The target was the protease inhibitor Inh from Sulfitobacter litoralis.

Target sequence: MKARVLKISLALALFAPVAAAAQSTTTTGDLSGTYHSVGMSCLKEKAGEAGGPVLIEPAGLKLAGLDCKFGGISSLARMSAVLIDASCMISGVPRTTRLFINQSPEGVTIVSRELGTFVLEKCG

Starting nanobody, numbered sequentially along the chain: QVQLQESGGGLVQAGGSLRLSCAASGNISSINRMGWYRQAPGKERELVAGIFGGGIISYADSVKGRFTISRDNAKNTVYLQMNSLKPEDTAVYYCAVVLVKGSVRPREKMYWGQGTQVTVSS

Predicted starting complex, target first:
Amino acid sequence: MKARVLKISLALALFAPVAAAAQSTTTTGDLSGTYHSVGMSCLKEKAGEAGGPVLIEPAGLKLAGLDCKFGGISSLARMSAVLIDASCMISGVPRTTRLFINQSPEGVTIVSRELGTFVLEKCG
Amino acid sequence: QVQLQESGGGLVQAGGSLRLSCAASGNISSINRMGWYRQAPGKERELVAGIFGGGIISYADSVKGRFTISRDNAKNTVYLQMNSLKPEDTAVYYCAVVLVKGSVRPREKMYWGQGTQVTVSS
Repeated sequence: MKARVLKISLALALFAPVAAAAQSTTTTGDLSGTYHSVGMSCLKEKAGEAGGPVLIEPAGLKLAGLDCKFGGISSLARMSAVLIDASCMISGVPRTTRLFINQSPEGVTIVSRELGTFVLEKCG
Repeated sequence: QVQLQESGGGLVQAGGSLRLSCAASGNISSINRMGWYRQAPGKERELVAGIFGGGIISYADSVKGRFTISRDNAKNTVYLQMNSLKPEDTAVYYCAVVLVKGSVRPREKMYWGQGTQVTVSS
């Protein structure tokens, strides 16, 4: 007589960790790209020239013929925006400016007291 | 609506000077940027000089040191002083202004003048 061993499989309830809701945080990497203002070129080789595109990179940007390097960067949680302290070369002299860069479906808006407002569309 | 009127173009000898003026009128309370463009025959229109928000000025490399852009805010007028003119500066010169329209979804709107001919003879 073969004894039937009843195998009771203990179902381990897998405790899946509650996934934290991802917060949308915009970085300068997310903003990177080639953008233009109305009446300006999208040719990337013209970045840094007057009338050339605005080139945004993780550590700097070229805008209105200026070359700017990023210092302090603050990403705003649950906003498509960053606040940046930048140093721009103006007439051979580094000048600081504070940039607010807001991402939009069409591109970016850059606001600075010293540089003004740029409502940019992505090239391409 | 914005209207732009250029003046000051003409015929000049190489090495000479001209001063262009562009008066803006109409709904102009919030002009964001002003500039001068030029178009030579068979070439694309190019930015020559711009006054950007906050007063930043940028020049095309071909005109740096020879041309000076300036603005009179009380008159809503932008000027282009063109010195040491070369035959290569021969073009139709256009004034342009940019306004930012819309508060929720802002857009740039560009307005053009009719153009003024500058001819530099050798």

No affinity was measured here; every structure and outcome is a computed prediction.

## Design 1: Asn32→Ser, Arg105→Trp, Glu108→Gln

With Asn32→Ser in CDR1 and Arg105→Trp and Glu108→Gln in CDR3, the binder was predicted to bind less tightly. Ser32 lost Asn32's hydrogen bond to the target's Thr117 backbone, and Trp105 traded a salt bridge with target Glu106 for contact with Ser104 and Pro105. Gln108 still bonded to target Ser37, but no longer to the Val38 and Val119 backbone. Any of these polar losses could have mattered, and the starting nanobody remained the running best.

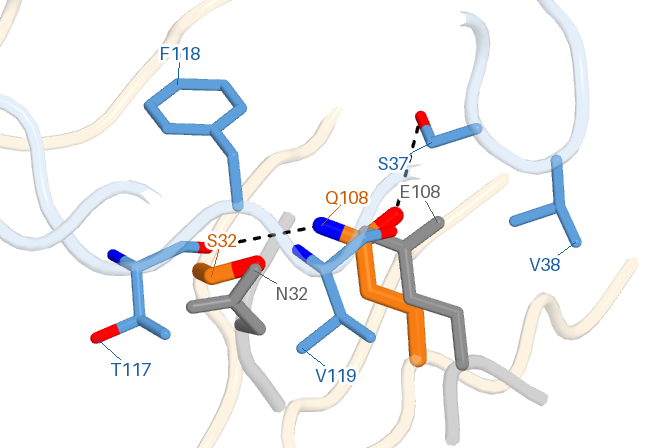
Glu108→Gln and Asn32→Ser, with old side chains gray, new ones orange, and target Ser37, Val38 and Thr117 to Val119 blue. These views use one predicted model apiece and draw its polar contacts as dashes; the text follows the consensus of the predictions, so the two can differ.

## Design 2: Phe52→Met

The Phe52→Met mutant looked like an improvement in the model. In CDR2, the phenylalanine had rested against target Met40, Ala64 and Phe118; methionine kept Phe118 and reached Leu63. Binder Arg33 picked up the target's Met40 and Val38 backbone, and the binder's Gly55 backbone bonded to target Ser91, although Glu108 lost its bond to target Val119. A flexible hydrophobic side chain may have let its neighbours settle better. Met52 was carried forward.

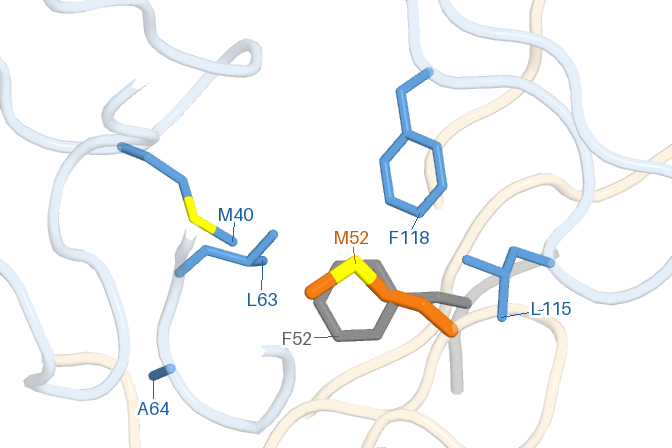
Phe52→Met among target Met40, Leu63, Ala64, Leu115 and Phe118.

## Design 3: Glu108→Met

The modelled interaction between the target and the Glu108→Met variant suffered. Methionine still lay against target Ser37 and Val119, but gave up glutamate's hydrogen bonds to Ser37 and the Val38 backbone. Because this mutation came alone, it suggested that position 108 needed polar bonding that nonpolar bulk could not replace.

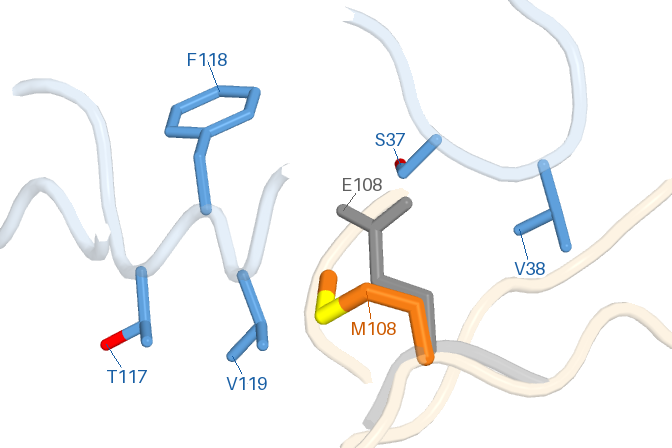
Glu108→Met beside target Ser37, Val38 and Val119.

## Design 4: Gly54→Pro, Pro106→Leu, Glu108→Val

When introduced into the running best, Gly54→Pro, Pro106→Leu and Glu108→Val severely impaired predicted binding. Previously, Gly54 in CDR2 had shared a backbone hydrogen bond with target Glu114, while in CDR3 Pro106 had touched target Val119 and Glu108 had bonded to target Ser37 and Val38. The variant could not be placed reliably on the target, so there were no new contacts to interpret.

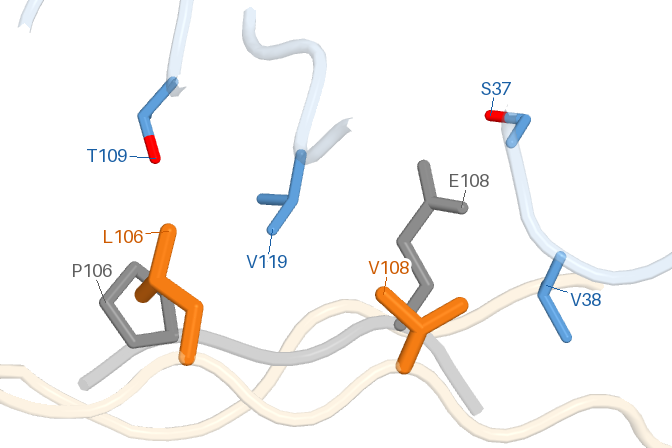
Glu108→Val and Pro106→Leu laid onto the earlier pose, near target Ser37, Val38, Thr109 and Val119.

## Design 5: Ile56→Lys

The Ile56→Lys variant's engagement with the target was expected to fade. This CDR2 isoleucine had nestled among target Gly65, Leu66, Ile90 and Phe118. Lysine kept only Ile90 from that group and added Leu115. So hydrophobic a patch probably suited the compact, branched side chain better than a long, charged one.

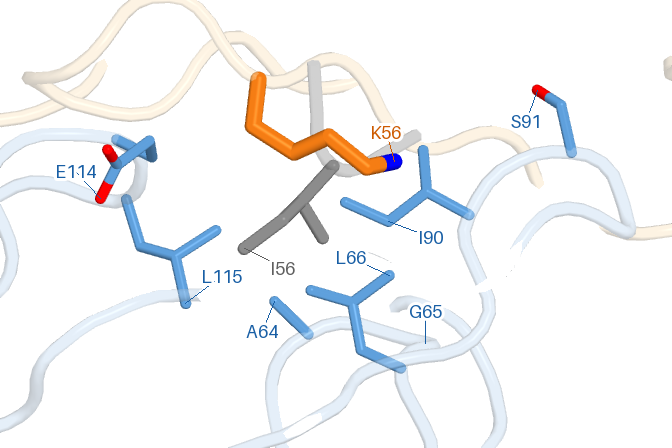
Ile56→Lys near target Gly65, Leu66, Ile90 and Leu115.

## Design 6: Arg33→Trp, Pro106→Phe, Glu108→Trp

According to the prediction, Arg33→Trp, Pro106→Phe and Glu108→Trp made the binder far worse at holding the target. Arg33 in CDR1 and Glu108 had hydrogen-bonded to the target's Val38 backbone, and Pro106 had met target Val119. No trustworthy pose emerged, so it was only an inference that the aromatic rings crowded this polar site.

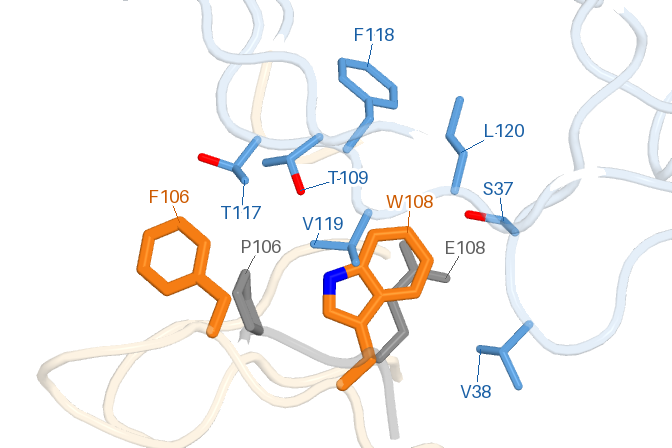
Glu108→Trp and Pro106→Phe laid onto the earlier pose, near target Ser37, Val38, Thr109 and Val119.

## Design 7: Gly55→Ile

With Gly55→Ile, the modelled binder appeared to bind more tightly. Glycine had offered only a backbone hydrogen bond to target Ser91. Isoleucine kept it and extended from CDR2 onto target Ile90, Arg95 and Leu115. Covering that largely nonpolar surface apparently outweighed the loss of binder Gly54's bond to target Glu114. Ile55 joined Met52 in the running best.

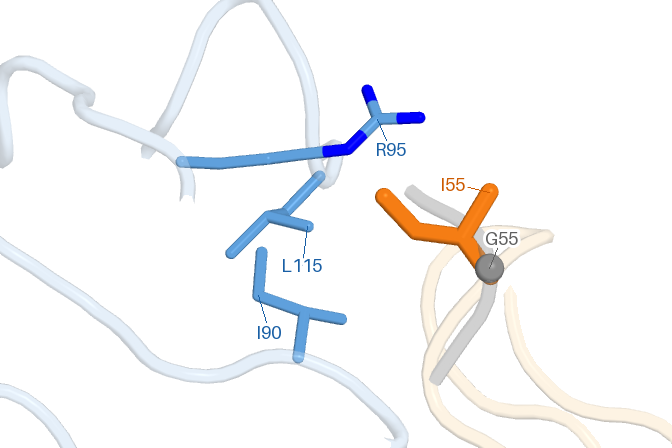
Gly55→Ile with target Ile90, Arg95 and Leu115.

## Design 8: Gly53→Ser

Honestly, the Gly53→Ser mutant looked like a step backward in the prediction. This CDR2 glycine had only grazed target Glu114, Leu115 and Phe118. Serine pressed against Leu115 and bonded to its backbone, while binder Ile56 exchanged target Leu115 for Phe118. These contacts did not explain the decline; perhaps the loop needed glycine's backbone freedom.

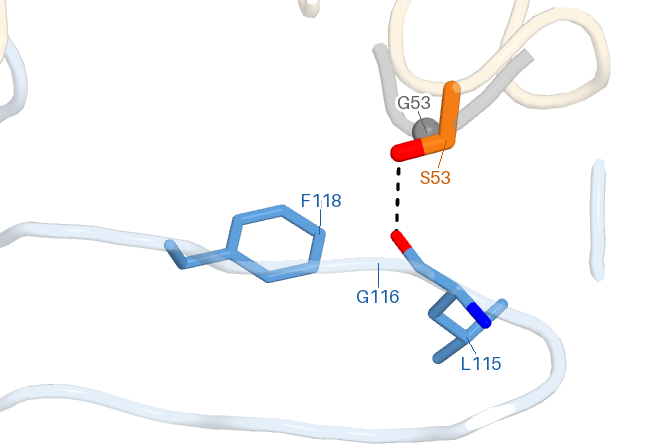
Gly53→Ser beside target Leu115, Gly116 and Phe118.

## Design 9: Gly54→Arg, Val100→Asn, Gly102→Ala

The computed interaction between the target and the variant carrying Gly54→Arg, Val100→Asn and Gly102→Ala benefited. Where Gly54 had made no lasting contact, arginine lay along target Glu114, Leu115 and Gly116, hydrogen-bonded to the Arg113 backbone, and paired its own backbone with that of Leu115.

In CDR3, Asn100 gave up valine's contacts with target Thr117 and Val119, merely brushing the former, and Ala102 just reached Val119. Binder Lys101 gained contact with target Val119 as Pro106 lost it, and binder Val104 met target Glu106 and Gly107. Arginine is well suited to bonding with exposed backbone carbonyls, but no variant isolated its effect. All three mutations were carried forward.

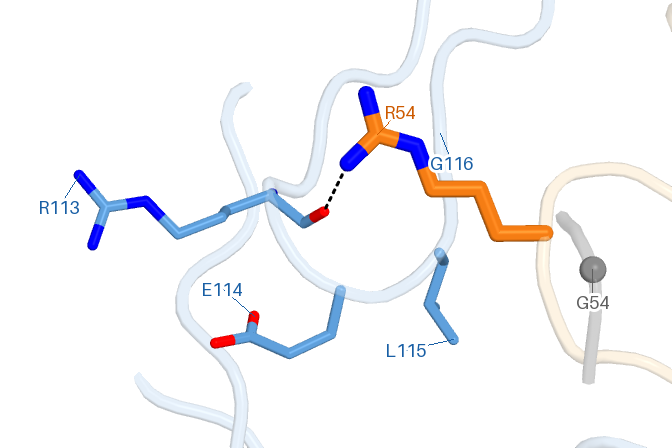
Gly54→Arg alongside target Arg113 to Gly116.

## Design 10: Gly53→His, Ile57→Val, Glu108→Gly

Introduced together, Gly53→His, Ile57→Val and Glu108→Gly greatly impaired predicted binding. His53 made fuller contact than glycine with target Leu115 and Phe118 and bonded to the Thr117 backbone, but binder Asn32 and Arg54 lost their hydrogen bonds to the target. Val57 preserved isoleucine's backbone bond to target Ser91, whereas Gly108 forfeited the bonds to target Ser37 and Val38. Crowding in CDR2 and the missing glutamate could both have contributed.

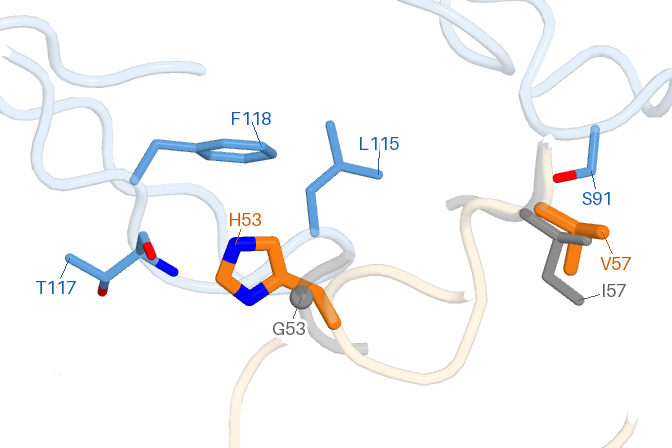
Gly53→His and Ile57→Val with target Ser91, Leu115, Thr117 and Phe118.

## Design 11: Arg33→Lys

The Arg33→Lys variant's engagement with the target likely faded, going by the model. Lysine retained the charge and the hydrogen bonds to target Ser37 and Val38, but lost contact with Met40. Binder Asn32 also let go of target Thr117, and Lys101 of target Val119. Arginine's longer reach and flat guanidinium group seemed to supply something that charge alone did not.

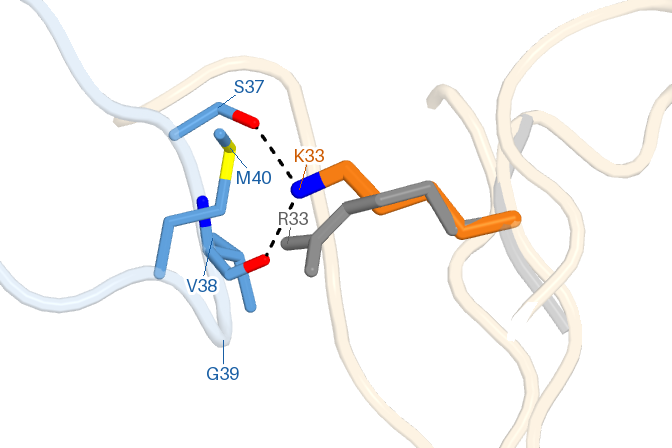
Arg33→Lys beside target Ser37 to Met40.

## Design 12: Tyr59→Thr

By the prediction, Tyr59→Thr made the binder much worse at holding the target. This CDR2 tyrosine had only skimmed target Ala50, and threonine made no stable contact. Yet the whole pose moved: binder Asn32 switched from target Thr117 to Val119, and binder Met52 from target Leu63 to Leu120. So faint a direct contact hardly explained this; tyrosine may instead have supported the binder's own structure.

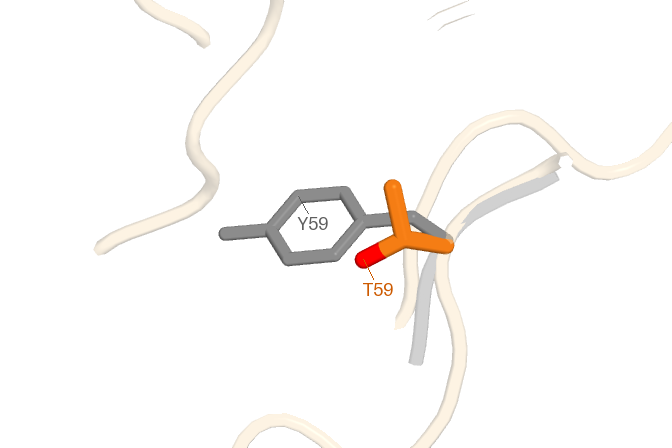
Tyr59→Thr with the old binder laid onto the new pose and no target residue near enough to draw.

## Design 13: Ile56→Met

With Ile56→Met, the binder was expected to bind less tightly. Methionine retained isoleucine's contacts with target Gly65, Leu66, Leu115 and Phe118 and even added Leu63, though binder Arg54 lost target Gly116. The contacts gave no clear explanation. Taken with the lysine result, this hinted that isoleucine's stiffer, branched shape mattered here.

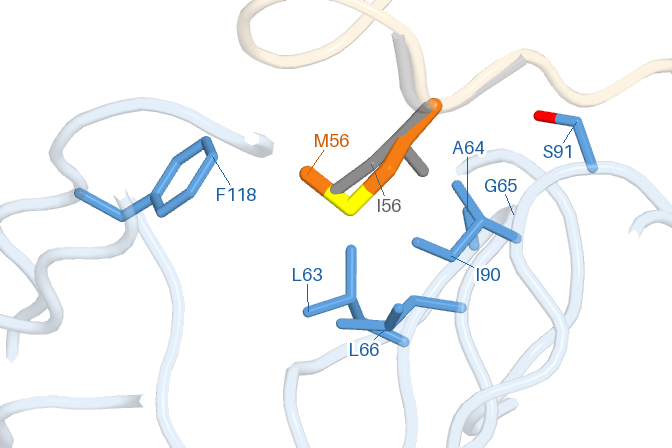
Ile56→Met among target Leu63, Gly65, Leu66, Ile90 and Phe118.

## Design 14: Asn32→Leu, Gly53→Ala, Tyr59→Gln

The mutant combining Asn32→Leu, Gly53→Ala and Tyr59→Gln looked like a large step backward in the model. Leu32 touched target Val119 in place of asparagine's bond to Thr117, Ala53 leaned on target Gly116 and Phe118, and Gln59 lost tyrosine's faint contact with target Ala50. The binder shifted, as it had when Tyr59 alone was replaced, though the other mutations could have shared the blame.

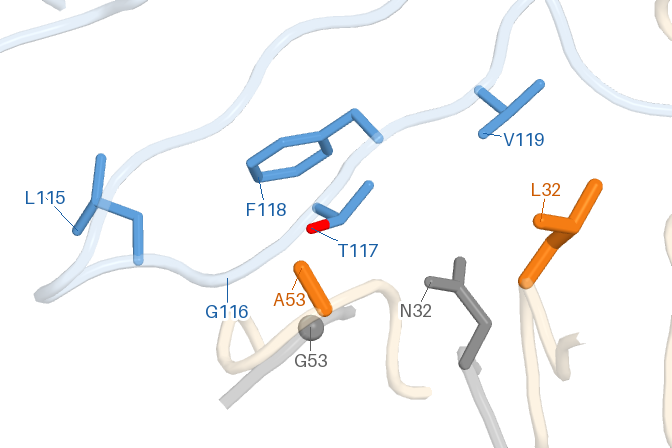
Gly53→Ala and Asn32→Leu along target Leu115 to Val119.

## Design 15: Ile55→Ser

The predicted interaction between the target and the Ile55→Ser variant suffered. Serine kept the backbone bond to target Ser91 but gave up Ile90 and Leu115. Since glycine, serine and isoleucine all made that bond, isoleucine's advantage most plausibly came from its hydrophobic side chain.

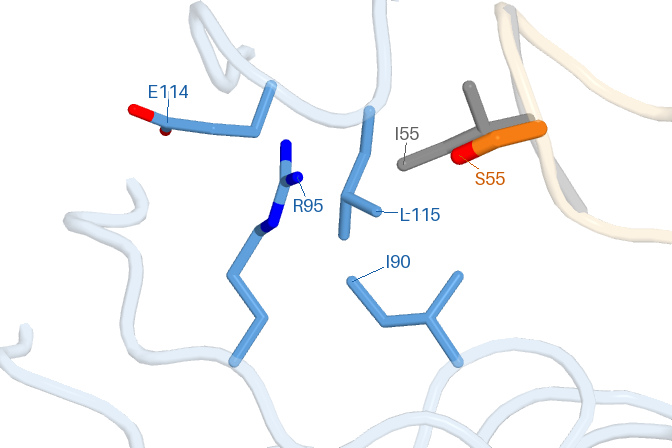
Ile55→Ser near target Ile90, Arg95, Glu114 and Leu115.

## What this target wants from a binder

Design 9 was the overall best, carrying Phe52→Met, Gly54→Arg, Gly55→Ile, Val100→Asn and Gly102→Ala. It was predicted to bind far better than the starting nanobody, through a confidently modelled interface.

Final sequence: QVQLQESGGGLVQAGGSLRLSCAASGNISSINRMGWYRQAPGKERELVAGIMGRIIISYADSVKGRFTISRDNAKNTVYLQMNSLKPEDTAVYYCAVVLNKASVRPREKMYWGQGTQVTVSS

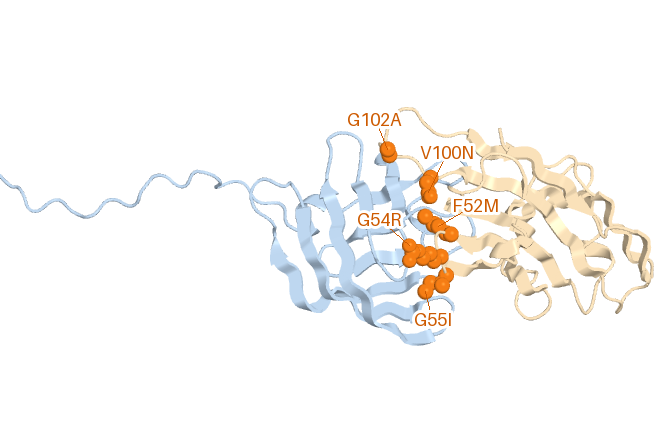
The final complex, with the target pale blue, the binder pale orange and the mutated side chains as orange spheres.

The predictions favored hydrophobic CDR2 side chains against the target's Leu63, Leu66, Ile90, Leu115 and Phe118: flexible methionine at binder position 52, and branched isoleucines at 55 and 56. Around that patch they favored hydrogen bonding, from binder Arg33 and Glu108 to target Ser37 and Val38, and from the CDR2 backbone to target Ser91. Binder Asn32 and Arg54 bonded to the target backbone between Arg113 and Thr117, though neither position was changed alone. In CDR3, Lys101 and Val104 covered target Val119, while Arg105 and Arg107 formed salt bridges with target Glu121.

The predictions also favored keeping the binder's Gly53 and Tyr59, little as they touched the target. They argued against a small residue at 55, a long flexible or charged one at 56, any tested replacement of Glu108, and even the conservative lysine at 33.